# Mutating a minibinder against a Penicillium steckii Bet v I domain protein

Our target is a Bet v I/Major latex protein domain-containing protein from Penicillium steckii, with this sequence: MTDYNVSWVMPANAPGEQDVLTLDDLWQGCILLARSPEMFTSAISKCDIEDDDGNTLIRTLYFSERPQAMLKQTIRLSPGVKFECQSDTGNKVTTMVLGGLSGSSDDAYLSIEYAIPSANMKPDPESAKESFAAKAKENLVDGLKTMRELKAQGKLG

Our starting design is a 64-residue minibinder: SDREEFEDLMKRLLAVMLRGETAVRTSPEYRELKRRIDEIIARNPELEEDFYDRLMYHIKIHIG

Here is the predicted structure of the unmutated complex.
């Protein structure tokens, strides 16, 4: 009954980055990821927010590859810090905005944590973990890229 | 057999999907594997539900 737990972090801004993302930019990106995830992946065709009390919301996701498929998720927001996403499958994904020790708003990091019931790791956790990790890291990189594009379009904030 | 070919094609399709979301959408390899799977499903309609159950599992597991 144990979860498969992993996390990764990356800096928002590589050395020499011209289009800087601040801590606030990352958080605005997280708000969009929570409320409009279809902006981050074409696999999601629609997101319906069904209940929203400000810091907890329930959403239903629909998918391009199978229109009848859906995924219901409970989202908890800790403003400026993290959003926790609990799926009805039992999977939990947490996205965090982290500051570096310098205290500069440009010294910013985005991280992702997965807590996946071992029964959901196919064919099993040991066999699946390397490929799962590779994809999870790619998702983190792609998420930052999308946030940077959205900032350039005037859509963050 | 059709079932054996379906299993092989499914494994290969899922391997392509693990390389990235962008790769899935634009990949000639993904499209060709999907086309071949569709042909098998046309001959064996009972496999369609199994195909989508497995596909959706792999799409959903990283979403949050």
């Amino acid at each position: 009954m144990t979860d498969y737990n992993v996390s990764w972090v990356m800096p928002a801004n590589a050395p020499g980055e011209q289009d800087v993302l601040t801590l606030d930019d990352l958080w605005q990106g997280c708000i969009l990821l929570a409320r409009s995830p279809e902006m981050f992946t074409s696999a999601i065709s629609k997101c319906d927010i069904e209940d929203d009390d400000g810091n907890t919301l329930i959403r239903t996701l629909y998918f391009s590859e199978r229109p009848q498929a859906m995924l219901k998720q409970t989202i908890r927001l800790s403003p400026g810090v993290k959003f926790e996403c609990q799926s009805d499958t039992g999977n939990k994904v947490t996205t965090m905005v982290l500051g570096g020790l310098s205290g500069s708003s440009d010294d910013a990091y985005l991280s992702i944590e997965y807590a996946i019931p071992s029964a959901n790791m196919k064919p099993d956790p040991e066999s699946a973990k390397e490929s799962f990790a590779a994809k999870a890291k790619e998702n983190l990189v792609d998420g930052l890229k999308t946030m940077r594009e959205l900032k350039a379009q005037g859509k963050l904030g | 057999s059709d079932r054996e070919e379906f299993e092989d094609l499914m494994k290969r399709l899922l391997a392509v999907m693990l390389r990235g979301e962008t790769a899935v959408r634009t990949s000639p390899e993904y499209r060709e594997l999907k086309r071949r799977i569709d042909e098998i499903i046309a001959r064996n309609p009972e496999l369609e539900e199994d195909f989508y159950d497995r596909l959706m599992y792999h799409i959903k597991i990283h979403i949050g």

Let's look at the site. The binder's fourth helix lays its side chains against a largely hydrophobic surface that includes target I44, F63, L71, Y114 and F132, with charged target residues E65, R66 and K135 alongside. The structures and binding effects we will discuss are plausible, but they are computed, not measured. Each variant is made from, and compared with, the current lead, our best design so far.

1. We begin with M to P at position 17 and R to M at position 19, both in a binder loop. M17 only grazes target K135, and R19 grazes target E138. The variant ranks higher and becomes the current lead. The pose shifts: M19 settles against target F40 and D142, P17 makes only glancing contacts, and the neighboring backbone gains hydrogen bonds to target K135 and T41. Proline may stiffen the loop while methionine adds hydrophobic contact, but this variant cannot separate the two.

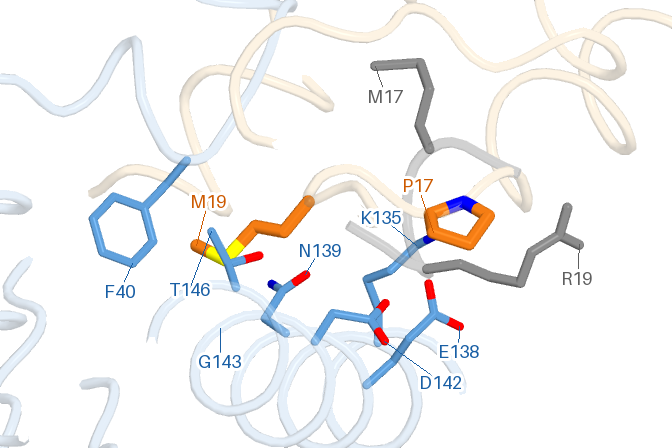
R to M at position 19 and M to P at position 17, with the old binder laid onto the new pose: old side chains gray, new ones orange, and target residues, including F40, K135 and D142, blue. Only one of the repeated predictions is pictured each time, with dashes for its possible hydrogen bonds; the text counts only contacts that most of the models share.

2. Next come D to F at position 38 and I to L at position 63. D38, in the third helix, has no lasting target contact; I63, ending the fourth, touches target I44 and hydrogen-bonds through its backbone to target Q73. Predicted affinity increases, and we carry both mutations forward. L63 keeps those contacts and also reaches target F63, while F38 still finds no steady partner. We cannot yet credit either one.

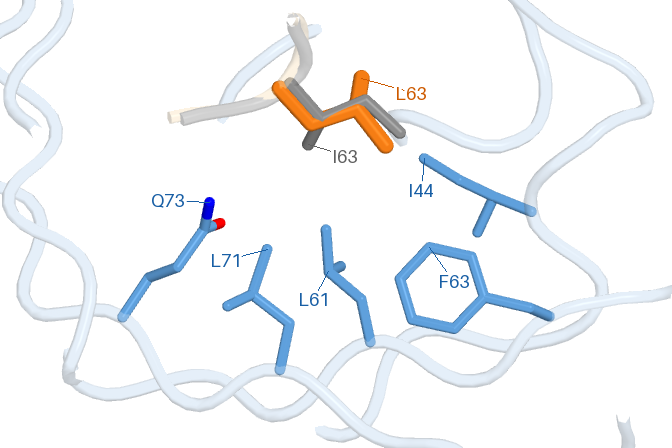
I to L at position 63, among target I44, F63 and Q73.

3. Now we try A to I at position 15, in the first helix, and L to M at position 18, in the loop. The old residues use their backbones to bond to target K135 and T41, respectively. This is a poorer predicted binder. Both bonds survive, but binder R25 and H62 lose hydrogen bonds to target S42 and N139, so the new side chains may disturb the fit indirectly.

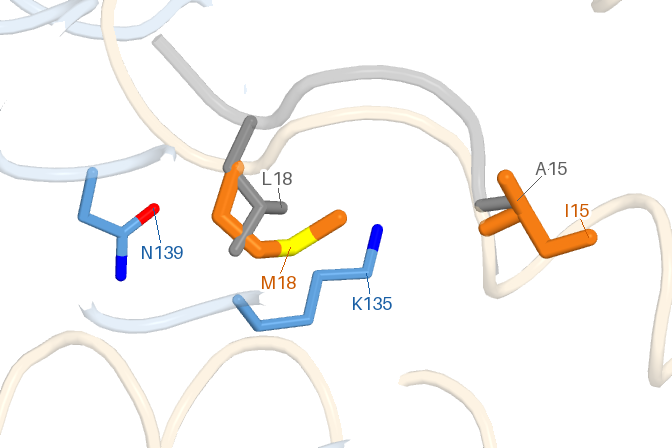
L to M at position 18 and A to I at position 15, with target K135 and N139.

4. Consider L to F at position 14 and K to W at position 60. The backbone of L14 bonds to target K135; K60, in the fourth helix, lies across target F63 and L71 and bonds to the backbone of target M70. The variant ranks lower. F14 keeps its bond, while W60 keeps the packing but loses the bond to M70. Lysine's flexible hydrocarbon stem and polar tip may suit this spot better, though F14 could share the blame.

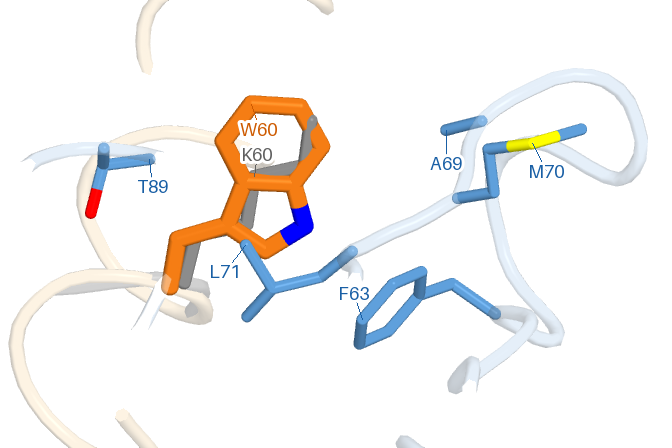
K to W at position 60, beside target F63, M70 and L71.

5. Here we have L to Q at position 18 and Y to N at position 57. L18 has its backbone bond to target T41; Y57, in the fourth helix, rests on target K122 and bonds to the target backbone at N120 and K122. Predicted affinity decreases sharply. Q18 retains its bond, but N57 hardly reaches either partner. Asparagine is probably too short to replace tyrosine, although losing the hydrophobic leucine may also matter.

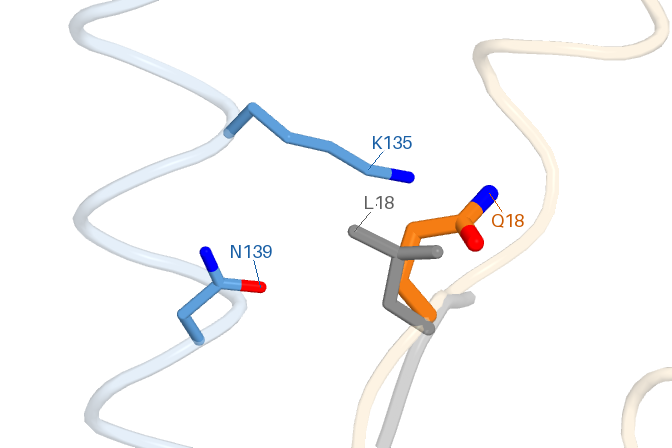
L to Q at position 18, with target K135 and N139.

6. This variant restores two starting residues: P to M at position 17 and L to I at position 63. In the current lead, P17 sits against target E138, and L63 against target I44 and F63. By the model, the variant is less likely to bind. M17 merely brushes target K135, binder residues 14 to 16 lose their backbone bonds to that lysine, and I63 loses target F63. Either region could be responsible.

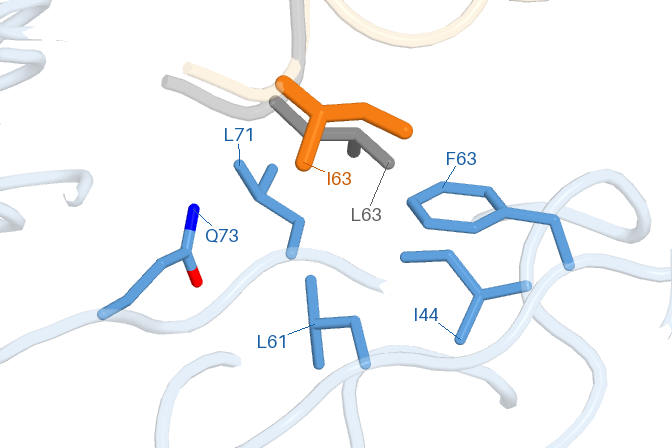
L to I at position 63, with target I44, F63 and L71.

7. What about L to I at position 63 alone, replacing the same leucine on target I44 and F63? The ranking is essentially unchanged, and we keep leucine. I63 again loses target F63, so that contact seems to matter little here. This points to losing proline as the cost in variant 6. It also suggests that F38 contributes to the gain in variant 2, which the contacts do not explain.

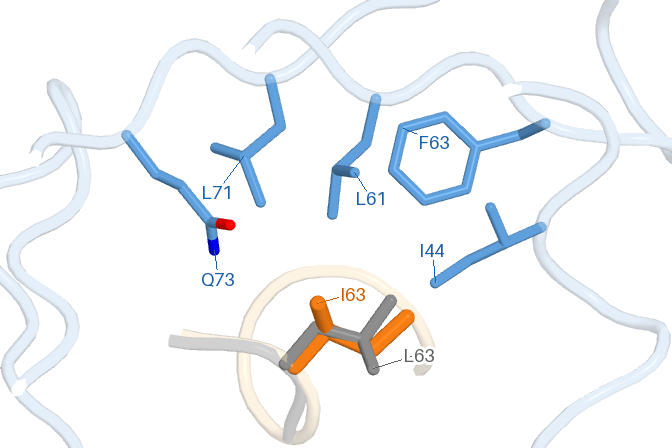
L to I at position 63, with target I44, F63 and Q73.

8. We turn to A to G at position 15, where the alanine's backbone bonds to target K135. Predicted affinity holds about level, and alanine stays. Glycine makes the same bond, which needs no side chain. With variant 3 in mind, small residues seem acceptable here, while a bulky, branched one may not be.

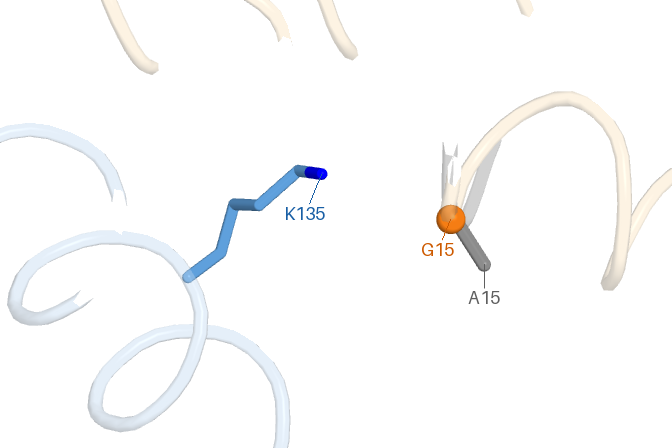
A to G at position 15, next to target K135.

9. Take R to L at position 25 and H to V at position 62. R25, in the second helix, contacts target S42. H62, in the fourth, lies against target F132 and K135 and bonds to target N139 and Y114. The pair is predicted to destabilize the complex. L25 adds contacts with target A43 and E65; V62 bonds to Y114 and N139 through its backbone but no longer reaches F132. Losing the histidine ring is a plausible cause, though neither mutation is isolated.

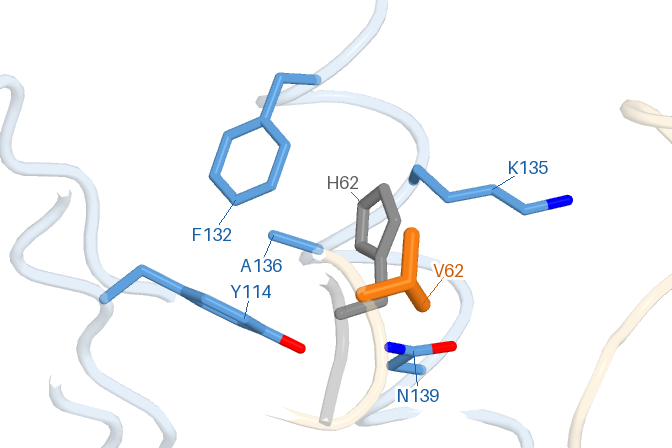
H to V at position 62, among target Y114, F132, K135 and N139.

10. Next is L to K at position 63, where leucine touches target I44 and F63 and its backbone bonds to target Q73. The variant ranks far lower. K63 only skims target T41 and Q73, with both the packing and the bond gone. Most likely, this hydrophobic pocket offers too little to compensate for taking a charge out of water.

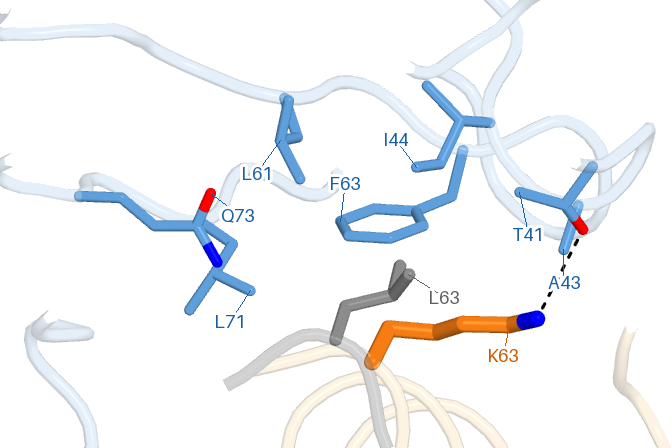
L to K at position 63, with target T41, I44, F63 and Q73.

11. In the third helix we try K to Y at position 34, replacing a lysine that forms a salt bridge with target E65. The result is a better predicted binder and becomes the current lead. Y34 both hydrogen-bonds to E65 and lies against it, and binder M19, R25 and M56 gain contacts. An exposed salt bridge is often worth little, so a ring that adds packing while keeping a polar link may be the better trade.

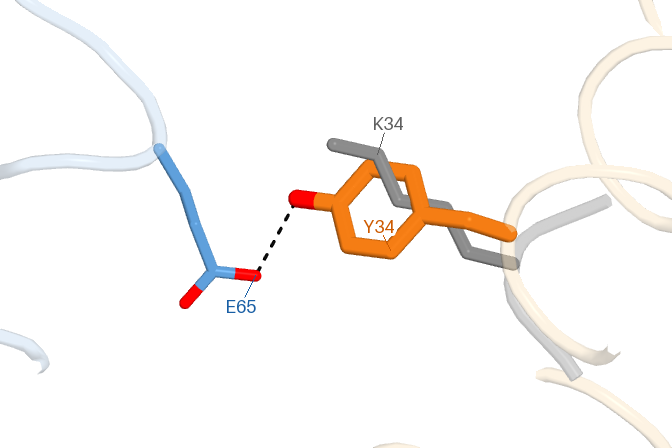
K to Y at position 34, beside target E65.

12. Now for M to Q at position 19 and K to R at position 60. M19 touches target F40, N139 and D142; K60 contacts target F63, M70 and L71. The model makes this variant much less likely to bind. Q19 gains a hydrogen bond to N139 but leaves F40, and R60 gains a salt bridge to target D88 but leaves L71. Backbone bonds to target K135 also go. The new polar contacts apparently fail to repay these losses.

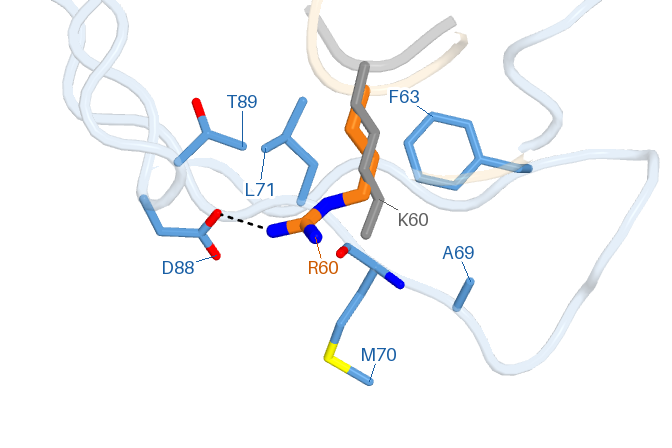
K to R at position 60, with target F63, L71, D88 and T89.

13. We move to Y to W at position 30, in the third helix, where tyrosine rests against target E65 and hydrogen-bonds to it. Predicted affinity decreases. W30 keeps the packing but not the bond. Since this is a single mutation, it suggests that the tyrosine hydroxyl matters and that a larger ring is no substitute.

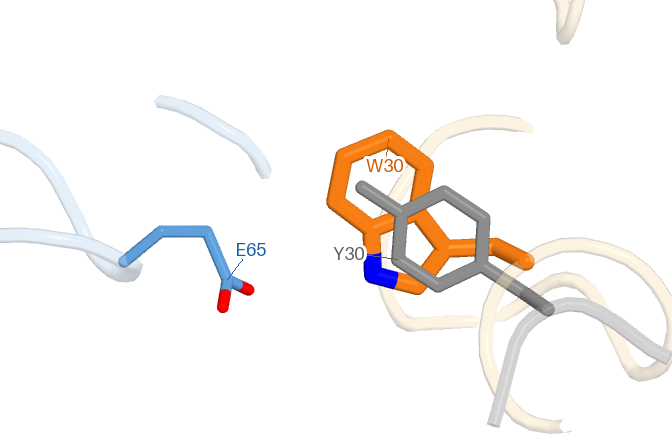
Y to W at position 30, beside target E65.

14. This variant pairs Y to A at position 30 with I to E at position 59. Y30 holds target E65, and I59, in the fourth helix, sits on target A43 and F63. It ranks far lower. The model cannot place the binder reliably, so we have no new contacts to read. Removing the tyrosine and putting a charge against a hydrophobic surface could each be costly.

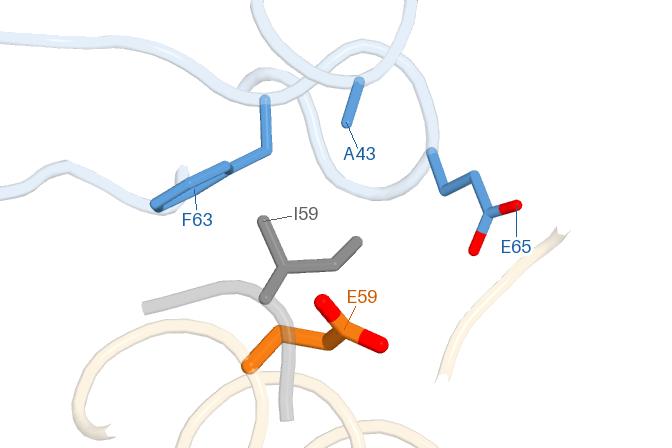
I to E at position 59, with target A43, F63 and E65.

15. Consider L to E at position 63, replacing the leucine against target I44 and F63. This is predicted to destabilize the complex greatly. E63 still touches target F63 and forms a salt bridge with target K135, but the pose shifts, and binder A15, V16 and L18 lose their backbone bonds. Glutamate may compete with the binder's backbone for K135. Together with variant 10, this suggests the pocket disfavors either charge.

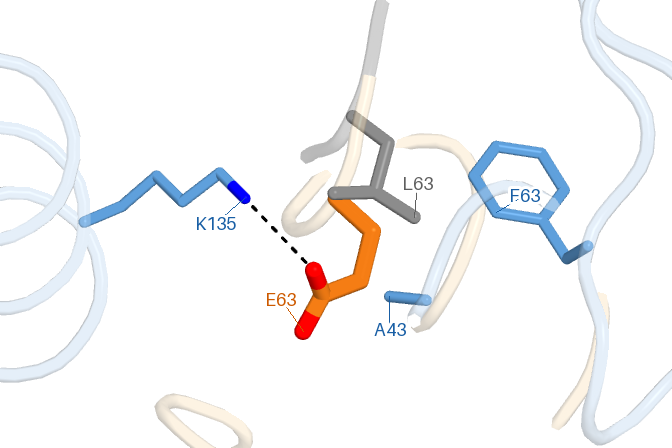
L to E at position 63, with the old binder laid onto the new pose, near target A43, F63 and K135.

16. Here come H to E at position 58 and G to T at position 64. H58, in the fourth helix, just brushes target K135; the terminal G64 bonds through its backbone to target S87. We get a much poorer predicted binder. E58 forms a salt bridge with K135, and T64 contacts target R59, V93 and I112, but binder A15 and V16 lose their bonds to K135. Competition for that lysine, crowding at the terminus, or both could explain it.

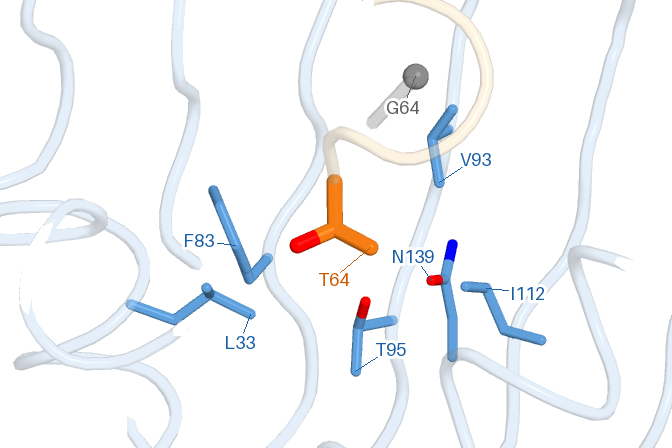
G to T at position 64, with the old binder laid onto the new pose, near target V93 and I112.

17. We try H to A at position 62 and L to V at position 63. H62 lies against target F132 and K135, and L63 against target I44 and F63. Predicted affinity decreases steeply. Both new residues make backbone bonds, but A62 has no packing partner, and V63 meets target L61 instead. The smaller side chains probably leave the site underfilled, though we cannot apportion the loss.

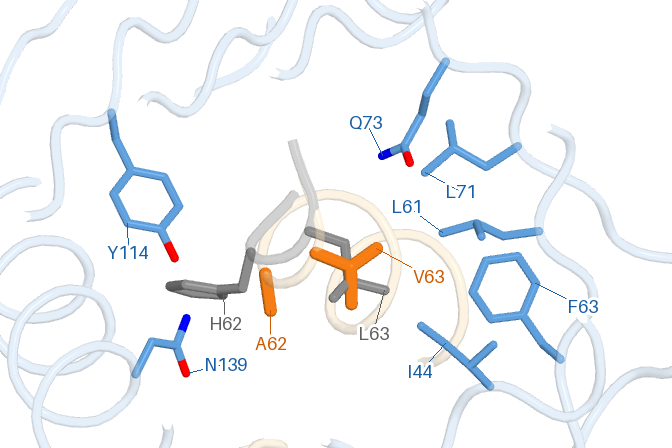
L to V at position 63 and H to A at position 62, with target I44, L61, F63 and Y114.

The best design overall is variant 11, which carries P17, M19, Y34, F38 and L63 and ranks far higher than the start: SDREEFEDLMKRLLAVPLMGETAVRTSPEYRELYRRIFEIIARNPELEEDFYDRLMYHIKIHLG

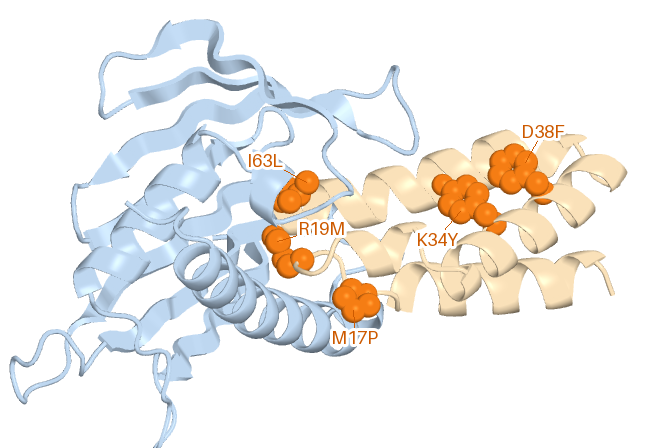
The whole final complex, with the target pale blue, the binder pale orange, and side chains that differ from the start as orange spheres.

So what does this target want? The predictions favor a hydrophobic face on the binder's fourth helix: M56, I59 and L63 around target F63, and I61 against target I116 and F132. Binder position 63 takes leucine or isoleucine. They also favor keeping the rings of Y57 and H62, the long lysine at 60 and the small glycine at 64, although that evidence comes from paired mutations.

Around this core, the predictions favor tyrosines at binder positions 30 and 34, each offering target E65 a ring and a hydroxyl. In the loop, they favor proline at 17, probably a hydrophobic residue at 19 against target F40, and a neighboring backbone placed to bond with target K135 and T41. They advise against charge at position 63, shrinking the core side chains, and adding salt bridges at the expense of existing packing and backbone bonds.